# Antibody recognition of an arginine-rich surface on SdhE

The surface covered by this antibody lay across helices and adjoining loops of SdhE, an FAD assembly factor from Pseudomonadota. One stretch was rich in arginine and also carried a tryptophan, a glycine and a methionine. Another placed a lysine beside acidic residues.

Target sequence: MTEIQFKRARWRSRRGMRELDVLLNRFIDTHYKDLSAVTRNAFDALLKESDIDLYAWLTGRTAPSNAEFRLLVALIRGCSN

Starting antibody Fv: VH: QVQLTESGPGLVAPSQSLSITCTVSGFPLADFYIHWVRQPPGKGLEWLVVINYDGEQYYNSALKSRLSISKDNSKSQVFLKMNSLQTDDTAMYYCARGLIMSYWGQGTTLTVSS VL: DIELTQSPATLSVTPGDSVSLSCRASQSIDEDLHWYQQKSHESPRLLIKYQDVKESGIPSRFSGSGSGTDFTLSINSVETEDFGMYFCQQTATPVLTFGGGTKLEIK

Co-folded model of the target and the binder:
């Protein structure tokens, strides 16, 4: 579940938008392997959201309605400090 | 608003080289991936190349020897160069933004004919 | 490179019919499969990313499914504006590829 899932998540975190890619890859490299299976699955689902939504959430412009996504967004934003 | 606009010479003779330009607006080119994709008349889409925001490039394996991509961030322009043109390079050429291409230009037609 | 094979090449239907378009990958690409629509004389438009995630503004009649090597785009109750070309595309590797396309046309 570990190395293949990590490589896939890392690849999918590349969106072709510099600010998103920095935020997502920094989080992946520092936290993904330490997440619970439930939280990793929620993160994999978050990566399926639009770049517009991810950008707005990760820069604090808006918040996701999904509670699991709100927790993840807070974790990702905290990593960029 | 995000815009991508392709421009090129339209008609070129076989064996020559050309450059096609993608001019972007509404976003800083320095922060985004740009692709080139072509479509021969009546046929499907063929991905050609991507340049990432750091200048890293990946090419269609079959066309790699004839293609190069470059950009000028200050002019918001991406350039596709093609060498050794043949008649089957006749196509609509598009540029597109993002890893998954959510924004496309309107395309520019290249015809390769004697 | 990863080959994507779309079938059928052409699908002729009457508005109101439900249809399925197939895309098969030459090796597993997990869920890294995306669908584009291209109407006559227009640029491609992204419909679905990651096999089943609709882009904003895409009608509910469009859905995607599959994983690994076999993927399907479904259109429930085709409308007249849906006729055109449909392409699948993979991002599982840095060298991207499109499928050959399926033409959806009026019967």
């Amino acid at each position: 579940m570990t190395e293949i899932q990590f490589k896939r998540a890392r690849w999918r975190s590349r969106r072709g938008m510099r600010e998103l890619d920095v935020l997502l890859n920094r989080f992946i490299d520092t936290h993904y392997k330490d997440l619970s299976a439930v939280t990793r699955n929620a993160f994999d689902a978050l990566l399926k959201e639009s770049d517009i939504d991810l950008y707005a959430w990760l820069t604090g412009r808006t918040a996701p309605s999904n509670a699991e996504f709100r927790l993840l967004v807070a974790l990702i934003r905290g990593c960029s400090n | 608003q995000v815009q991508l606009t392709e421009s090129g010479p339209g008609l070129v003779a076989p064996s020559q080289s050309l450059s096609i330009t993608c001019t972007v607006s509404g976003f800083p080119l320095a922060d985004f991936y740009i692709h080139w994709v072509r479509q021969p008349p009546g046929k499907g889409l063929e991905w050609l190349v991507v340049i990432n925001y750091d200048g890293e490039q990946y090419y269609n394996s079959a066309l790699k020897s004839r293609l190069s991509i470059s950009k000028d961030n200050s002019k918001s322009q991406v350039f596709l160069k093609m060498n050794s043109l043949q008649t089957d390079d006749t196509a609509m050429y598009y540029c597109a933004r993002g890893l998954i291409m959510s924004y496309w230009g309107q395309g520019t037609t290249l015809t390769v004919s004697s | 490179d990863i080959e994507l094979t779309q079938s059928p090449a052409t699908l002729s239907v009457t508005p109101g019919d439900s249809v399925s378009l197939s895309c098969r990958a030459s090796q597993s690409i997990d869920e890294d499969l995306h669908w584009y629509q291209q109407k006559s004389h227009e640029s491609p438009r992204l419909l679905i990313k990651y096999q089943d995630v609709k882009e904003s503004g895409i009608p509910s009649r469009f859905s995607g499914s599959g994983s690994g090597t076999d993927f399907t785009l479904s259109i429930n109750s085709v409308e007249t504006e849906d006729f055109g070309m449909y392409f699948c595309q993979q991002t599982a590797t840095p060298v991207l590829t499109f499928g050959g396309g399926t033409k959806l046309e009026i019967k």

All structures and binding effects described here were computed, and none was measured. Antibody residues carry the prefix H: (heavy chain) or L: (light chain), and target residues carry none. Numbering is sequential along each chain and follows no antibody scheme. Each variant was compared with the parent sequence, meaning the best design up to that point.

## 1. H:Y53Q

With H:Y53Q, the binder was predicted to bind far less tightly. In CDR-H2, H:Y53 had rested against G16, M17, R18 and D21, hydrogen-bonding to D21 and, through a backbone contact, to R18. The variant could not be placed reliably, but glutamine probably lacked the broad ring needed to cover this patch. The swap was dropped.

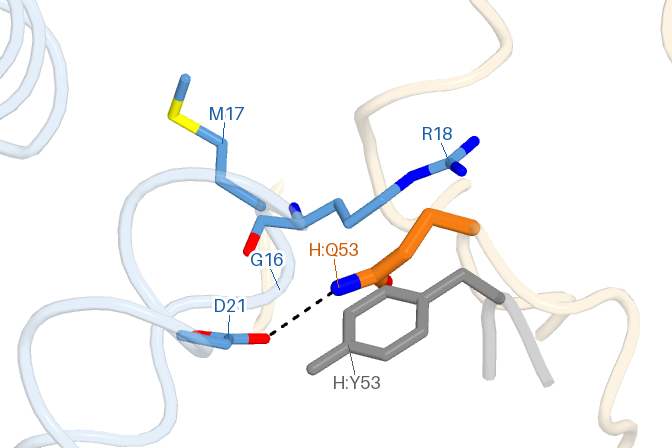
H:Y53Q near G16, M17, R18 and D21, with the old side chain in gray, the new one in orange and target residues in blue. Here and below, any dashes link polar atoms that lie close in one sampled model; the text goes by what most predictions agree on, which may be fewer bonds.

## 2. L:E31P

With L:E31P in place, the binder appeared in the model to underperform the parent sequence. L:E31, in CDR-L1, had formed salt bridges with R12 and K48. No dependable structure emerged, though proline removed the charge and may also have constrained the loop. Glutamate was retained.

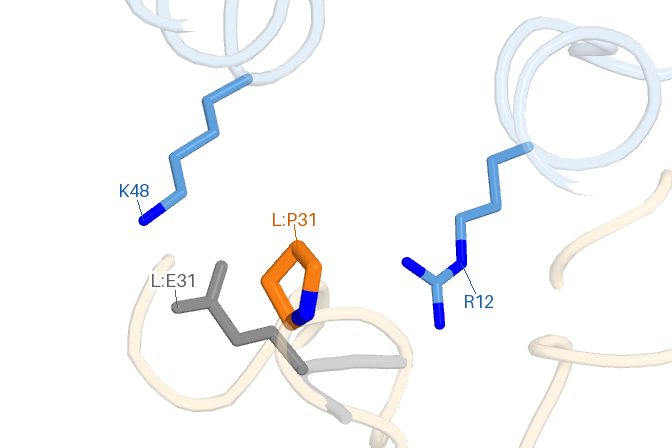
L:E31P beside R12 and K48.

## 3. H:D31Y

In silico, the affinity of the H:D31Y variant declined sharply. H:D31, in CDR-H1, had engaged R18 through packing, a salt bridge and a hydrogen bond between their backbones. The new binding mode was uncertain, but a bulky neutral ring could not have supplied the charge pairing. The parent sequence stood.

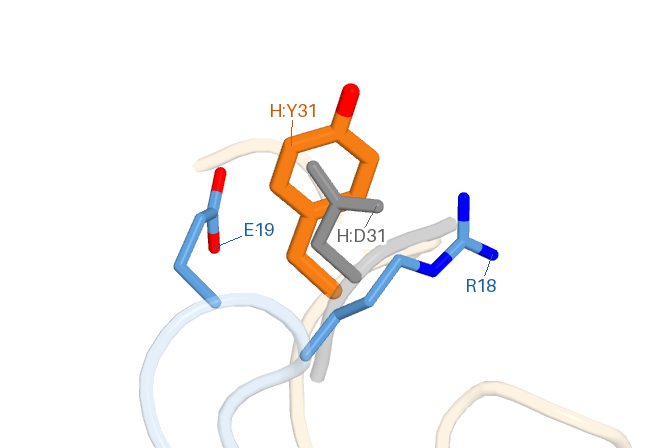
H:D31Y with R18 and E19.

## 4. H:D54E

One would have expected the H:D54E variant to bind about as tightly as the parent sequence. The longer acid preserved this CDR-H2 position's salt bridge to R18, although H:Y33 lost its hydrogen bond to R14. The site seemed tolerant of extra length, but the swap offered no advantage and was not adopted.

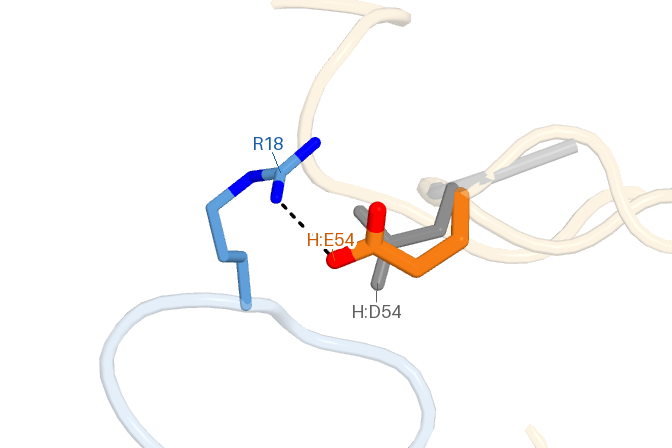
H:D54E next to R18.

## 5. H:D54N

Given H:D54N, the variant was expected to fall short of the parent sequence in binding. Asparagine kept roughly the shape of aspartate without the charge that had paired with R18. Its geometry remained unresolved, but comparison with glutamate suggested that charge mattered more than length here. Aspartate stayed.

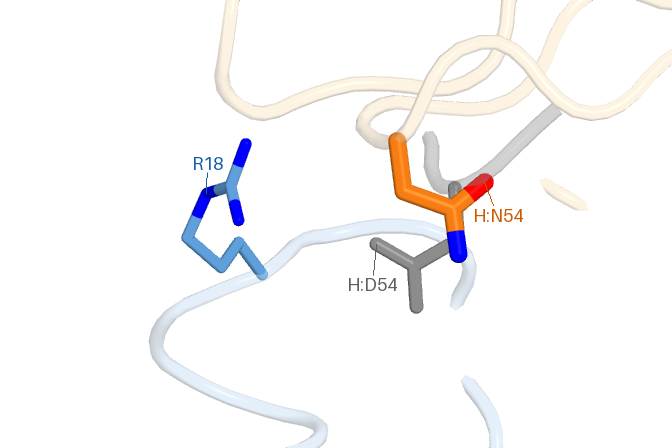
H:D54N next to R18.

## 6. H:D31L

Following H:D31L, the modelled complex showed severely impaired binding, and the swap was rejected. Leucine could not replace the salt bridge to R18, and no trustworthy arrangement was found. Since tyrosine had also fared badly, the small acid was probably what suited this position.

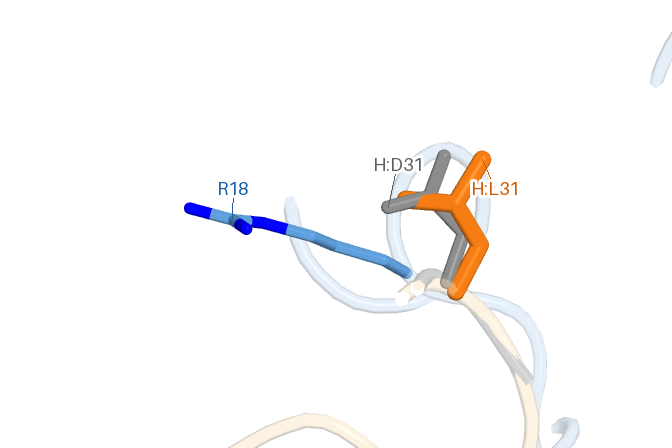
H:D31L beside R18.

## 7. L:V53E

With L:V53E, the binder was predicted to hold the target much less tightly. L:V53, in CDR-L2, had packed against K48. An acid might seem a natural partner for that lysine, but the next target residue was the acidic E49. Repulsion was a possible cause, although the variant could not be positioned with confidence. Valine remained.

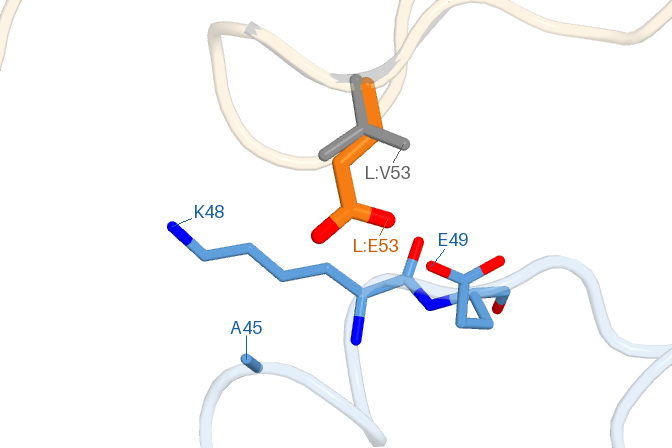
L:V53E laid onto the earlier design's pose, with A45, K48 and E49.

## 8. H:A30T

With H:A30T in place, the binder was computed to bind less well than the parent sequence. H:A30, in CDR-H1, had made a backbone hydrogen bond with R18, which threonine could in principle have kept. The variant's placement was unreliable, and the contacts did not explain the decline. The swap was discarded.

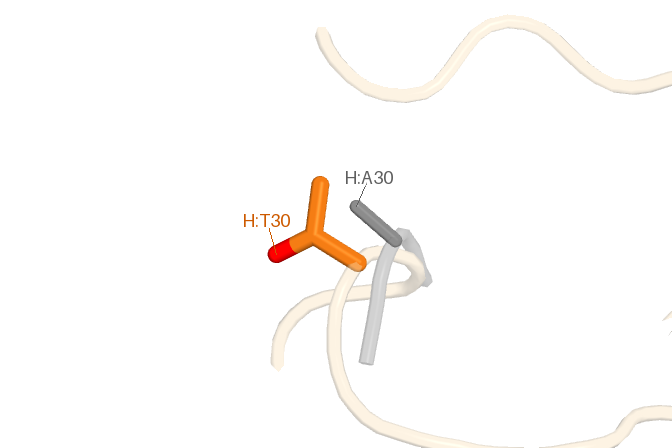
H:A30T, with no target residue close enough to be drawn.

## 9. H:Y53H

The computed affinity of the H:Y53H variant fell far below that of the parent sequence. Histidine offered a ring, but a smaller one without the hydroxyl, and it yielded no reliable complex. Together with the glutamine result, this suggested that spanning the patch from G16 to D21 took tyrosine's size and reach. Tyrosine was kept.

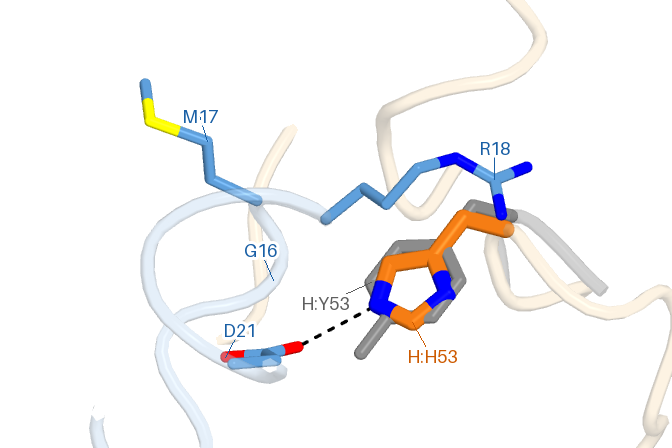
H:Y53H against G16, M17, R18 and D21.

## 10. H:Y33D

The H:Y33D variant was expected to bind far more tightly than the parent sequence. In CDR-H1, the tyrosine's hydrogen bond to R14 became a salt bridge, while packing and backbone hydrogen bonding with G16 persisted. H:Y53 also came to rest against R14, and L:D30 paired with R12.

The H:D54 salt bridge to R18 was lost, as were the backbone hydrogen bonds of H:Y53 with R18 and H:L99 with R15. Meeting R14 with an opposite charge apparently outweighed these losses. This variant became the parent sequence.

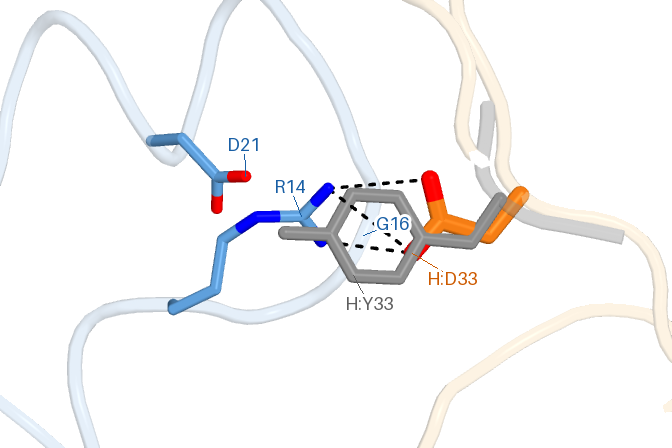
H:Y33D among R14, G16 and D21.

## 11. H:L99V

Given H:L99V, the variant was predicted to surpass the parent sequence in binding. By this stage H:L99, in CDR-H3, only grazed R14 and R15, whereas valine packed against R15. The shorter, branched side chain probably sat more snugly along the arginine. The swap was carried forward.

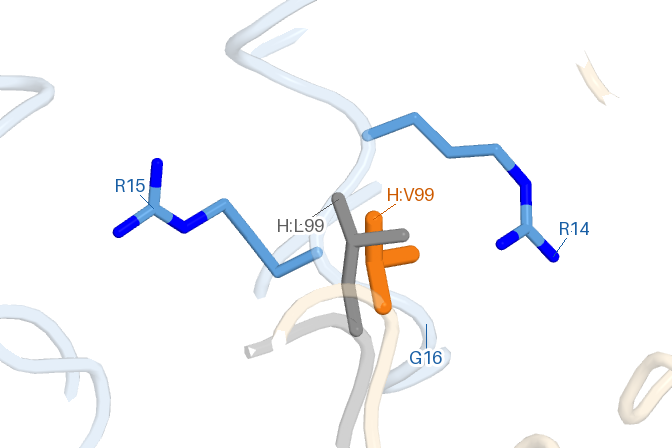
H:L99V near R14, R15 and G16.

## 12. H:N52S/H:Y53Q

Following H:N52S/H:Y53Q, the complex showed a large loss of predicted binding. In CDR-H2, serine merely brushed R14, as asparagine had. Glutamine retained packing on R18 and the hydrogen bond to D21, but gave up the tyrosine's packing on G16, M17 and D21. L:Y50 also lost its packing on R12.

The serine's effect was not isolated, but H:Y53Q alone had been damaging earlier, suggesting that a hydrogen bond could not stand in for the ring. Neither swap was kept.

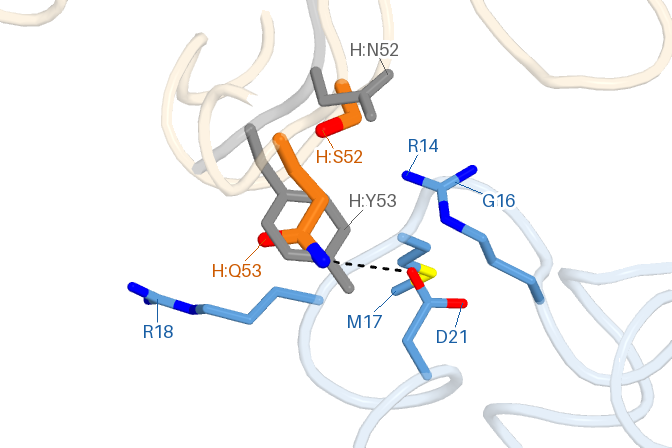
H:N52S/H:Y53Q with R14, G16, M17, R18 and D21.

## 13. L:D32Y

With L:D32Y, the binder appeared in the calculations to bind less tightly. This CDR-L1 position traded a salt bridge with R12 for packing on the same arginine. L:D30 lost a salt bridge to R8, and L:Y50 no longer packed on R12. New packing of H:V99 on R14 and a hydrogen bond from L:Y50 to R15 seemingly did not repay the lost charge pairing. The parent sequence was unchanged.

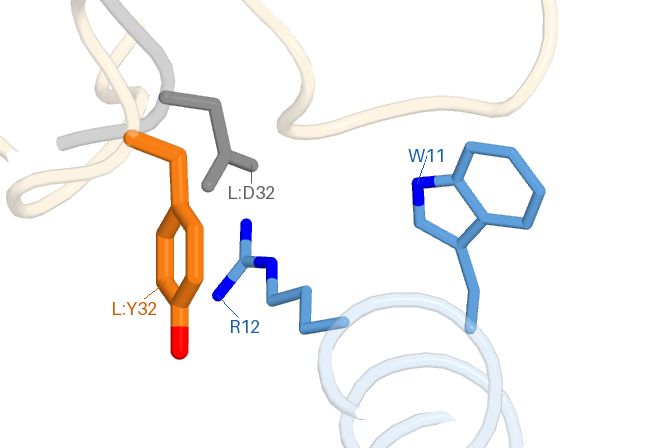
L:D32Y beside W11 and R12.

## 14. L:V53D

With L:V53D in place, the binder was predicted to underperform the parent sequence. Valine's packing on K48 gave way to a negative charge close to E49. The decline came even though H:V99 gained a backbone hydrogen bond with R15 and the framework residue L:K49 packed on E49. Repulsion from E49 would account for both acids tried here. The swap was set aside.

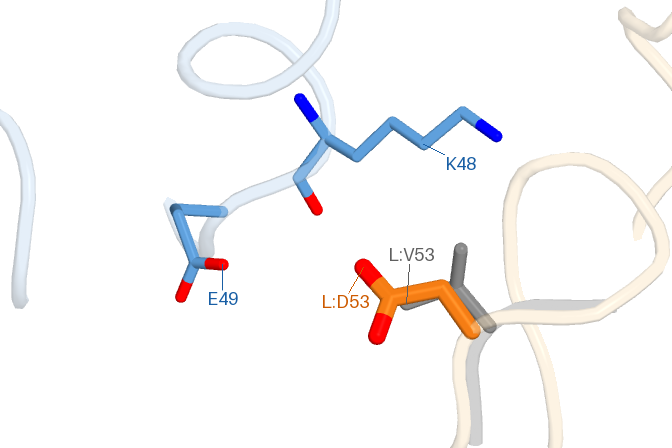
L:V53D near K48 and E49.

## 15. H:G98A/L:V53A

In silico, the affinity of the H:G98A/L:V53A variant improved over the parent sequence. In CDR-H3, glycine had only skimmed R15, while alanine lightly touched R15, G16 and D51. L:A53 preserved the packing on K48 without adding charge. H:Y103 gained packing on I52, L:K49 packed on E49, and H:V99 formed a backbone hydrogen bond with R15.

The added methyl group may have steadied CDR-H3, or the smaller light-chain residue may have allowed a closer approach. Neither swap was tried alone, so neither could be given the credit. Both were carried forward.

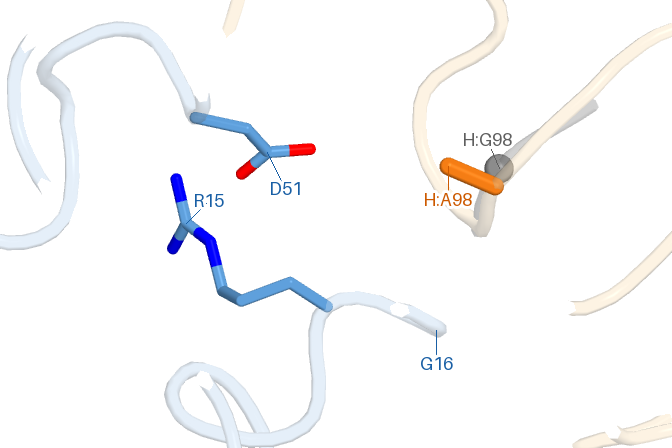
H:G98A near R15, G16 and D51.

## The resulting design

The best design overall combined H:Y33D/H:G98A/H:L99V/L:V53A. It was predicted to bind far better than the starting antibody, with a confidently modelled interface.

Final sequence: VH: QVQLTESGPGLVAPSQSLSITCTVSGFPLADFDIHWVRQPPGKGLEWLVVINYDGEQYYNSALKSRLSISKDNSKSQVFLKMNSLQTDDTAMYYCARAVIMSYWGQGTTLTVSS VL: DIELTQSPATLSVTPGDSVSLSCRASQSIDEDLHWYQQKSHESPRLLIKYQDAKESGIPSRFSGSGSGTDFTLSINSVETEDFGMYFCQQTATPVLTFGGGTKLEIK

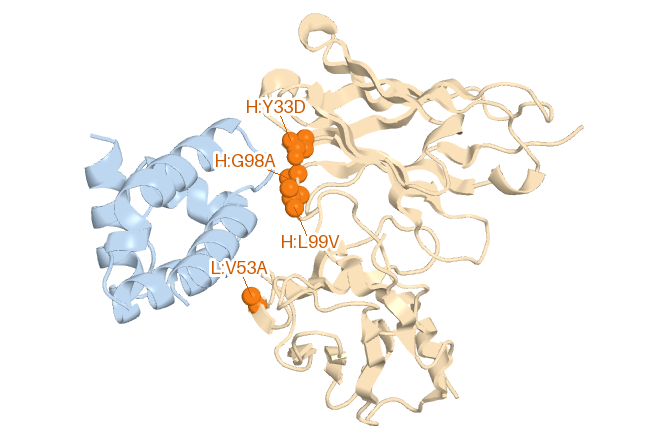
The final complex, with the target in pale blue, the binder in pale orange and side chains that differ from the start as orange spheres.

## What SdhE asked of a binder

The predictions favored acids facing the target's basic residues: H:D31 at R18, H:D33 at R14 and L:D32 at R12. L:E31 also resisted replacement by proline and ended up paired with K48. At H:54 either acid was preferred to asparagine, although that salt bridge was absent from the final model. L:D30, paired with R8 and R12, and L:D52, paired with K48, contributed to the modelled interface but were never varied.

Elsewhere the predictions favored close fit. They called for tyrosine at H:53 across the patch from R14 to D21, a compact valine at H:99 against R15, and alanine over threonine at H:30. Alanines at H:98 and L:53 were supported only as a pair. The changes to avoid were neutral replacements for the arginine-facing acids, smaller polar side chains at H:53, and negative charge at L:53, where the inviting K48 lay next to E49.